Swapping residues in an antibody against succinate dehydrogenase

An arginine projects from a helix of the target, succinate dehydrogenase from Alphaproteobacteria, into the light-chain loops of an antibody Fv. All the structures and binding outcomes here come from computation, and none has been measured.

Target: MLRVPLLLLALMAVSACDPAELVDNALKRTAYSVVFPVVNIDMPADPARKATNCILDTSSEAELRLLARDVGVEAGTATKATIRSIAVRPAAQACFAANGVPPLVGG

Starting Fv: VH: EVQLVQSGAEVKKPGESLKISCKGSGYTSSFLGVGWVRQMPGKGLEWMGIIIPLLGVIRYSPSFQGQVTISADKSITTAYLQWSSLKASDTAMYYCARLEGSDGEEYWGQGTLVTVSS VL: DIVMTQTPLSSPVTLGQPASISCRSSQSLLFDDRFTFLSWLQQRPGQPPRLLIYDVSNRFSGVPDRFSGSGAGTDFTLKISRVEAEDVGVYYCMQLLKLPYTFGGGTKVEIK

This is the structural model for those sequences.
Amino acid sequence: MLRVPLLLLALMAVSACDPAELVDNALKRTAYSVVFPVVNIDMPADPARKATNCILDTSSEAELRLLARDVGVEAGTATKATIRSIAVRPAAQACFAANGVPPLVGG
Amino acid sequence: EVQLVQSGAEVKKPGESLKISCKGSGYTSSFLGVGWVRQMPGKGLEWMGIIIPLLGVIRYSPSFQGQVTISADKSITTAYLQWSSLKASDTAMYYCARLEGSDGEEYWGQGTLVTVSS
Amino acid sequence: DIVMTQTPLSSPVTLGQPASISCRSSQSLLFDDRFTFLSWLQQRPGQPPRLLIYDVSNRFSGVPDRFSGSGAGTDFTLKISRVEAEDVGVYYCMQLLKLPYTFGGGTKVEIK
Repeated sequence: MLRVPLLLLALMAVSACDPAELVDNALKRTAYSVVFPVVNIDMPADPARKATNCILDTSSEAELRLLARDVGVEAGTATKATIRSIAVRPAAQACFAANGVPPLVGG
Repeated sequence: EVQLVQSGAEVKKPGESLKISCKGSGYTSSFLGVGWVRQMPGKGLEWMGIIIPLLGVIRYSPSFQGQVTISADKSITTAYLQWSSLKASDTAMYYCARLEGSDGEEYWGQGTLVTVSS
Repeated sequence: DIVMTQTPLSSPVTLGQPASISCRSSQSLLFDDRFTFLSWLQQRPGQPPRLLIYDVSNRFSGVPDRFSGSGAGTDFTLKISRVEAEDVGVYYCMQLLKLPYTFGGGTKVEIK
């Protein structure tokens, strides 16, 4: 079977969004509270929100768990390093560009 | 279906210890936290703290830091709230709540009435 | 901490008439473009709290459609279009964006 029905492709897209989004968004909510204060040290709140969303949206589940571990406390050195590691990735930088967030300089 | 069943009402004297439980069932996700909420007689709801076992995280509201201990068993099906030394001011209804995902959905236990009197 | 300010403190309502409850947060509750982390709880006399509405406007399973939520950012409203006897109780808004999670002070809905 070399052809895939258009309906099957649409169903796959809907399925991938619903279950993964529910799990990712709970973890992203927790990680947001850790990441945003770190990003907002160096940029105003509006671009910091957009940058934070880009970082979270391009993070793996394992990375989101690591970021979320500092919920309720000031982010530690390991957490800050993880934030930077994600932020410099091509996917995160493309998201920054799409949202008007200044690109990161090498570092 | 998510259900939270709490341990029964307690009548205690000041200075006694106490550990109450919240047993959950029907969980479909392991990322959910179990929070504890106090309601003093005739008063509103107060968030005490949360345990998120998969993250290894326990966080307390500042008002309750050092006043209670929140824990969970290894199976992550039962969460606990405990006092090492009860005060009369700990007299209240205590609820556990389970948060589901990013949707903000919540499930609440039936409550555990704790009465502390001389 | 995010402070949640709820008004009115008490809302006596004639049976069948609407009720409106306001909640204001000290910070925006917006998470990205999909969710605003604001829930409404109902606590009937002698019962535990139960979820009515999550994410500002989404009714939880089994909640009648006479309950509706609205708002954005920092200002939120719960409406009961036609108050019934079973709606008597205390209503709380709750933010779920940032630990510690916090509640509004509550609004007591009564039949007058």

That arginine is R29. Antibody residues carry VH or VL, target residues have no prefix, and numbering is sequential along each chain. Each mutant is made from the reference, the best design so far, and compared with it.

1. VH R59 in CDR-H2 hydrogen-bonds to the backbone of R69 and V71, while VH G101 in CDR-H3 grazes L22, A26 and R29. What do VH R59Y and VH G101E do together? Result: The mutant is expected to be a far weaker binder. It has no reliable pose, perhaps for want of the arginine's hydrogen bonds, though either swap could be responsible.

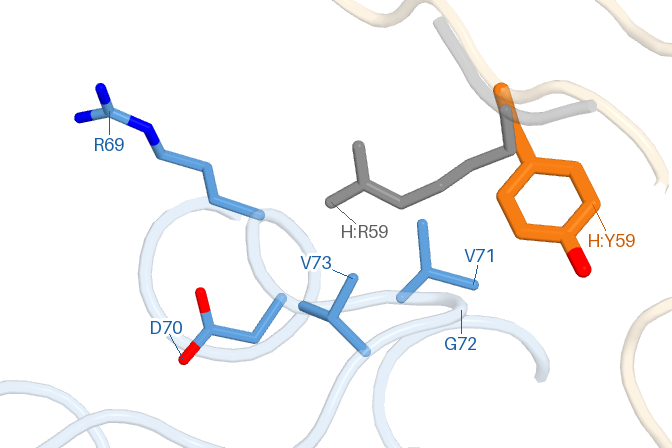
VH R59Y near R69, V71 and G72, with the old side chain gray, the new one orange and target residues blue. In every panel, a dashed line is a polar contact in that particular model; the text follows the consensus of the predictions, so the two can differ.

2. In CDR-L1, VL F31 lies against K28, R29 and Y32, while VL D32, like VH L32 in CDR-H1, makes no lasting contact. What follows from VH L32F, VL F31A and VL D32N? Result: The swaps are predicted to stabilize the complex, and this becomes the reference. The pose shifts: VL A31 and VL N32 touch only lightly, but VL L30 meets R49 and VL F35 settles on K28 and R29. Removing the VL ring may allow this rearrangement, though no swap is tested alone.

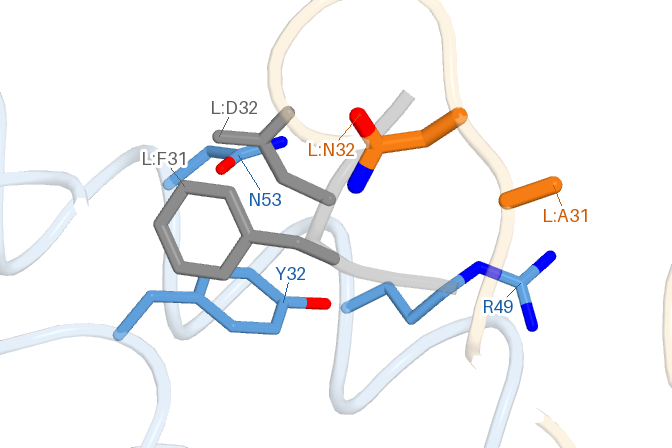
VL F31A and VL D32N beside Y32, R49 and N53.

3. VL L30 in CDR-L1 now rests on F36 and R49. How does VL L30R fare? Result: A weaker binder is expected. The pose moves, adding a backbone hydrogen bond to Y32 but breaking the salt bridge from VL R34 to D57. The new arginine sits near R49, which probably repels it.

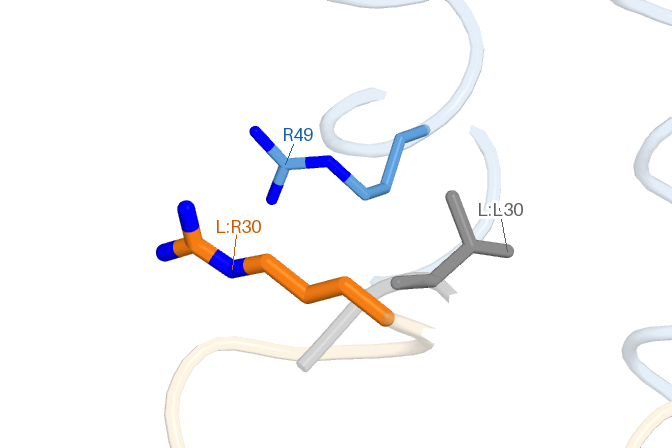
VL L30R beside R49.

4. VH V57 in CDR-H2 leans on R69. What happens with VH V57W? Result: This swap is predicted to destabilize the complex greatly. No dependable pose emerges, possibly because the indole is too bulky here.

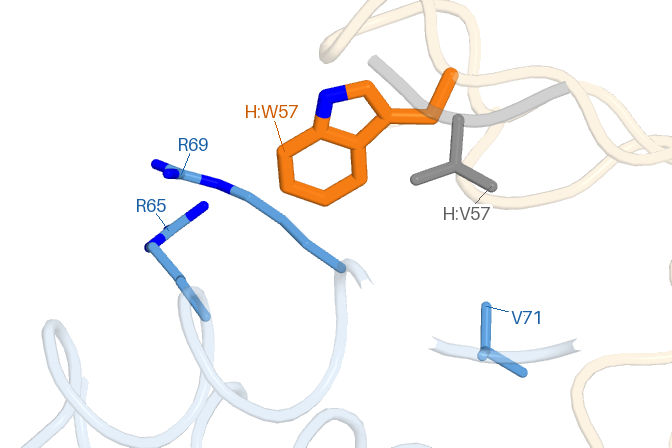
VH V57W with R65, R69 and V71.

5. VH F31 in CDR-H1 covers A26, L27 and T30, VH L55 in CDR-H2 contacts R65 and A68, and VL R34 in CDR-L1 pairs with D57 near K28. What about VH F31I, VH L55W and VL R34K? Result: The mutant is expected to be a much weaker binder. It cannot be placed with confidence. Each swap keeps its broad chemical class, so shape may matter.

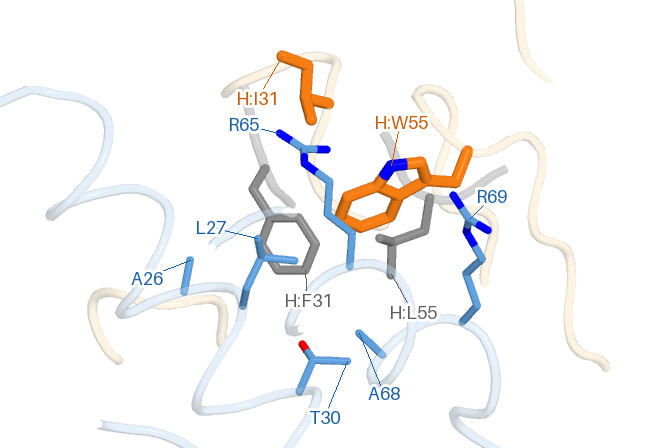
VH L55W and VH F31I with A26, L27, T30, R65 and A68.

6. With VH F31 on A26, L27 and T30, and VH V57 on R69, what do VH F31Y and VH V57A bring? Result: They are predicted to destabilize the complex severely. The pose is uncertain. Burying a hydroxyl or trimming the valine could each be costly.

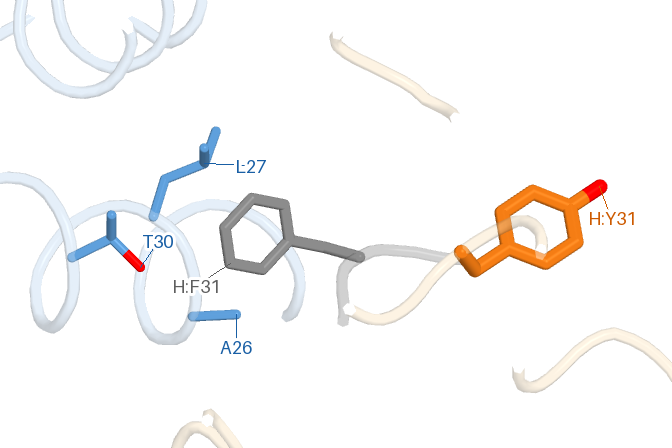
VH F31Y beside A26, L27 and T30.

7. VL R34 pairs with D57, and VL L99 in CDR-L3 touches V71 and G72. How do the aromatic swaps VL R34W and VL L99F compare? Result: This is expected to be a weaker binder. The phenylalanine keeps the packing and adds a backbone hydrogen bond with G72, but the tryptophan finds no steady partner. The lost salt bridge is a plausible cause.

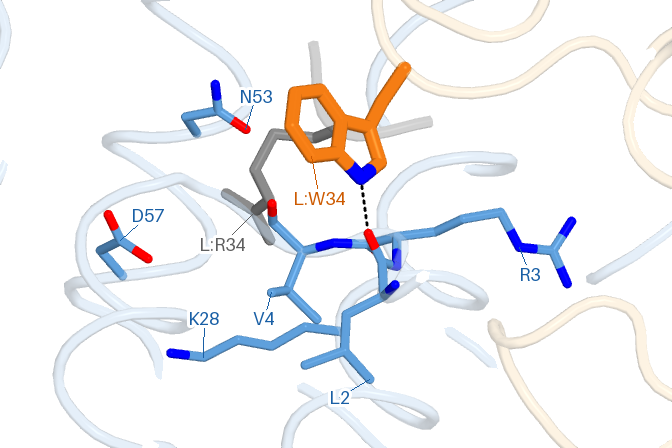
VL R34W with K28, N53 and D57.

8. VH D103 in CDR-H3 only brushes R29. What does removing its charge with VH D103N do? Result: The mutant is expected to be a far stronger binder and becomes the reference. The asparagine still only brushes R29, while VL A31 gains packing on Y32 and a backbone hydrogen bond to N53. The local contacts do not explain so large a gain.

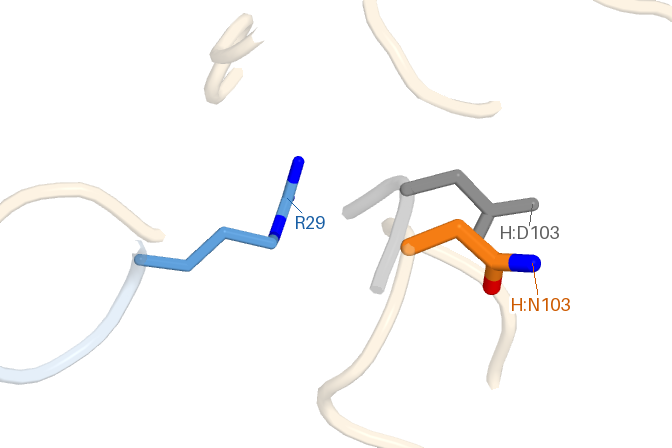
VH D103N beside R29.

9. VH N103 and VH G104 both skim R29. Where do VH N103Y and VH G104D lead? Result: The pair is predicted to destabilize the complex greatly. The tyrosine just reaches N25, the aspartate holds nothing, and VH S102 leaves L22. The swaps may reshape CDR-H3.

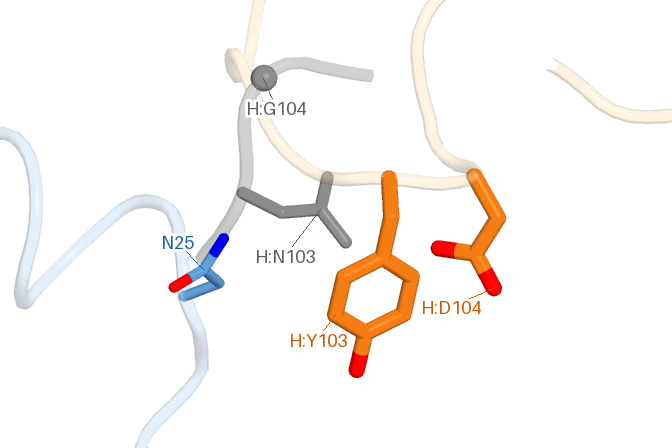
VH N103Y and VH G104D near N25.

10. VH S29 in CDR-H1 grazes P19 and V23, VH L55 rests on A68, and VH V57 now only skims R69 and V71. What of VH S29L, VH L55I and VH V57Y? Result: A far weaker binder is expected. There is no trustworthy pose. Crowding in CDR-H2 is possible, but the swaps cannot be separated.

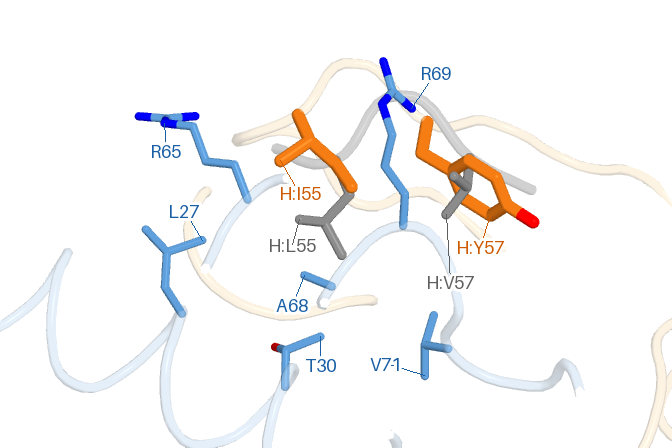
VH L55I and VH V57Y with R65, A68, R69 and V71.

11. The backbone of VH G101 hydrogen-bonds to R29, and VL K98 in CDR-L3 hardly reaches S33. What comes of VH G101L with VL K98Q? Result: They are predicted to stabilize the complex, and both enter the reference. The leucine keeps the hydrogen bond and adds packing on A26, while the glutamine stays peripheral. The new hydrophobic contact is a plausible reason, although neither swap is isolated.

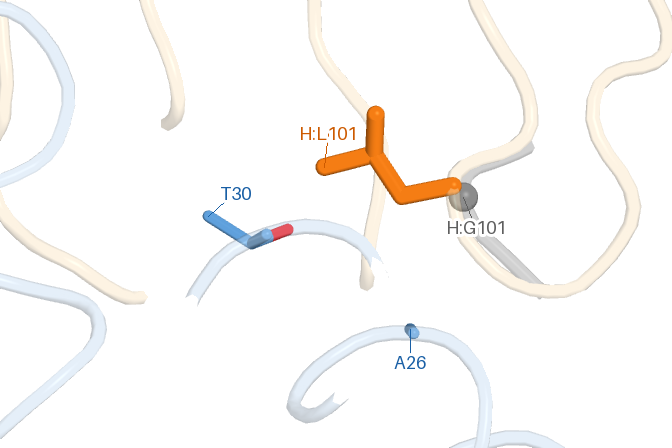
VH G101L beside A26 and T30.

12. VH L101 contacts A26 and R29, VH E105 in CDR-H3 has no steady partner, and VL N32 hydrogen-bonds to N53. What do VH L101G, VH E105K and VL N32D do? Result: The mutant is expected to be a much weaker binder. Packing on A26 disappears, and the aspartate only grazes N53. Both losses probably contribute, and the charge reversal may too.

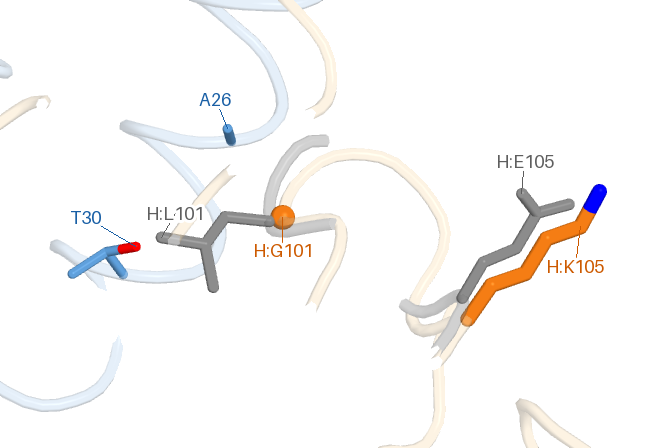
VH L101G and VH E105K with A26 and T30.

13. VH V57 lies on R69, and VL F35 in CDR-L1 on K28 and R29. How do VH V57P and VL F35L fare? Result: These swaps are predicted to destabilize the complex severely. No convincing pose remains. Proline may distort CDR-H2, or leucine may replace the ring poorly.

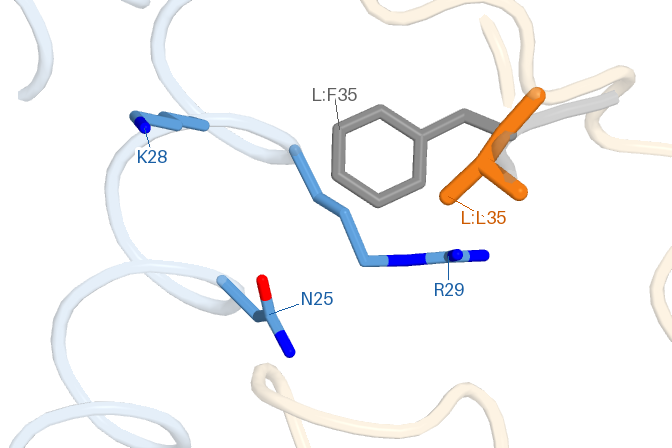
VL F35L with N25, K28 and R29.

14. What if that same ring on K28 and R29 is changed alone, by VL F35R? Result: A far weaker binder is expected. The arginine sits close to R29, and VL A31 loses its backbone hydrogen bonds to R49 and N53. Charge repulsion probably unsettles the loop.

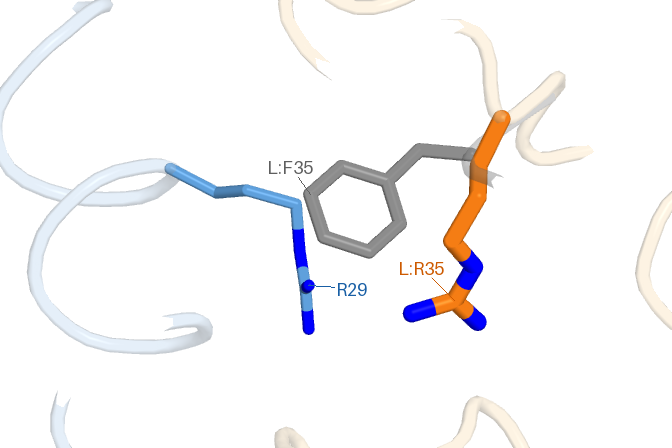
VL F35R beside R29.

15. VH L101 touches A26 and R29, VL R34 bonds to N25 and D57, and VL F35 covers K28 and R29. What about VH L101V, VL R34E and VL F35W? Result: The combination is predicted to destabilize the complex. Valine and tryptophan keep the old contacts, but glutamate holds neither partner. An acid likely suits D57 poorly, though that swap is not isolated.

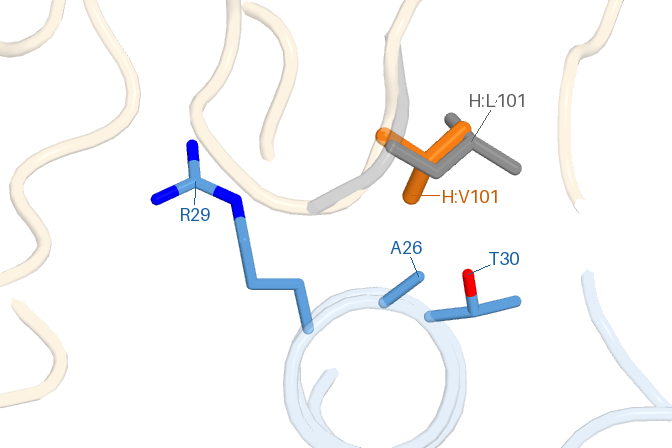
VH L101V with A26, R29 and T30.

16. VL A31 sits against Y32, its backbone bonded to R49 and N53. What does VL A31Q change? Result: The mutant is expected to be a much weaker binder. Glutamine keeps none of these contacts, suggesting that only a small residue lets the backbone approach.

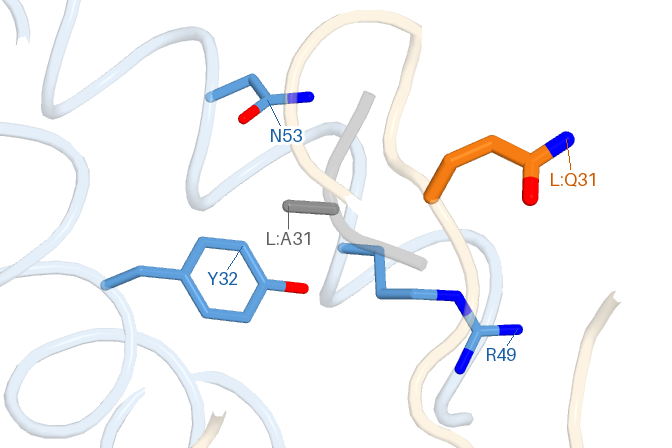
VL A31Q with Y32, R49 and N53.

17. VL L30 rests on R49. What happens with its isomer, in VL L30I? Result: Predicted stability is about unchanged, and the reference stays. Isoleucine only brushes Y32 and R49, but new contacts from VL F35 to N25 and VL T36 to R29 may compensate.

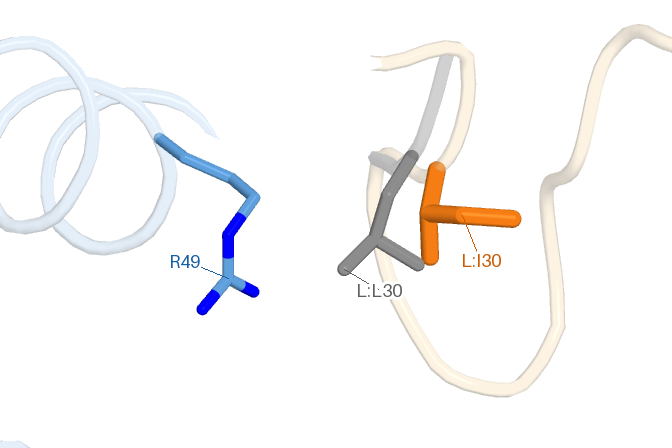
VL L30I beside R49.

18. VH G104 skims R29, while VL A31 engages Y32, R49 and N53. What follows from VH G104Y and VL A31I? Result: They are predicted to destabilize the complex greatly. Tyrosine packs against R29 and isoleucine against Y32, but the backbone bonds to R49 and N53 vanish. Bulk at VL 31 is again a likely cause, though the tyrosine may contribute.

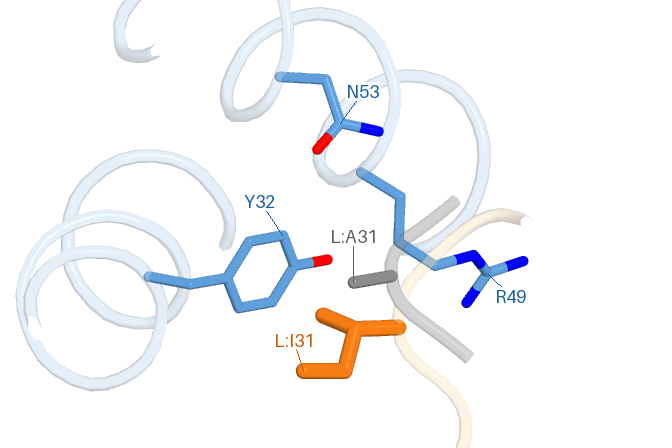
VL A31I with Y32, R49 and N53.

The best design is mutant 11, carrying VH L32F, VH G101L, VH D103N, VL F31A, VL D32N and VL K98Q. It is expected to be a far stronger binder than the start, and its interface is modelled with confidence.

Final Fv: VH: EVQLVQSGAEVKKPGESLKISCKGSGYTSSFFGVGWVRQMPGKGLEWMGIIIPLLGVIRYSPSFQGQVTISADKSITTAYLQWSSLKASDTAMYYCARLELSNGEEYWGQGTLVTVSS VL: DIVMTQTPLSSPVTLGQPASISCRSSQSLLANDRFTFLSWLQQRPGQPPRLLIYDVSNRFSGVPDRFSGSGAGTDFTLKISRVEAEDVGVYYCMQLLQLPYTFGGGTKVEIK

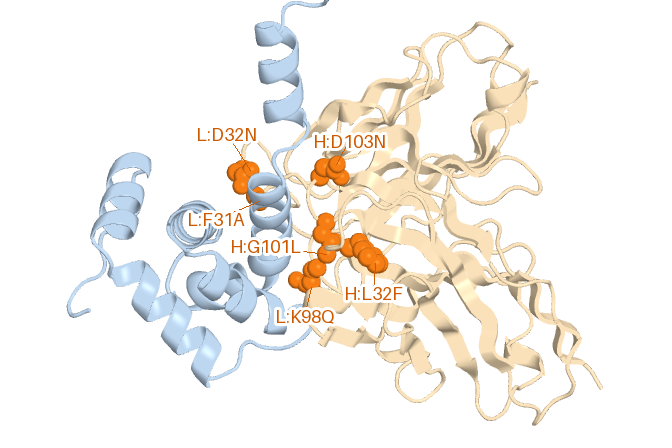
The whole final complex, target pale blue and binder pale orange, with side chains that differ from the start as orange spheres.

What, then, does this target want? Around R29, the predictions favor aromatic rings at VL 35 and VL 37, a salt bridge from VL D55, and a hydrophobic VH 101 that reaches A26. They prefer asparagine to aspartate at VH 103, the only gain traced to a single swap. In CDR-L1 they favor an aliphatic VL 30, a small VL 31 whose backbone reaches R49 and N53, an amide at VL 32, and arginine at VL 34 facing D57.

The favored interface also keeps VH F31 on A26 and L27, VH L55 on A68, VH V57 on R69, and VH R59 and VL L99 against the loop around G72. The predictions argue against positive charge at VL 30 or VL 35, beside the target's arginines, and against bulk at VL 31 or VH 57.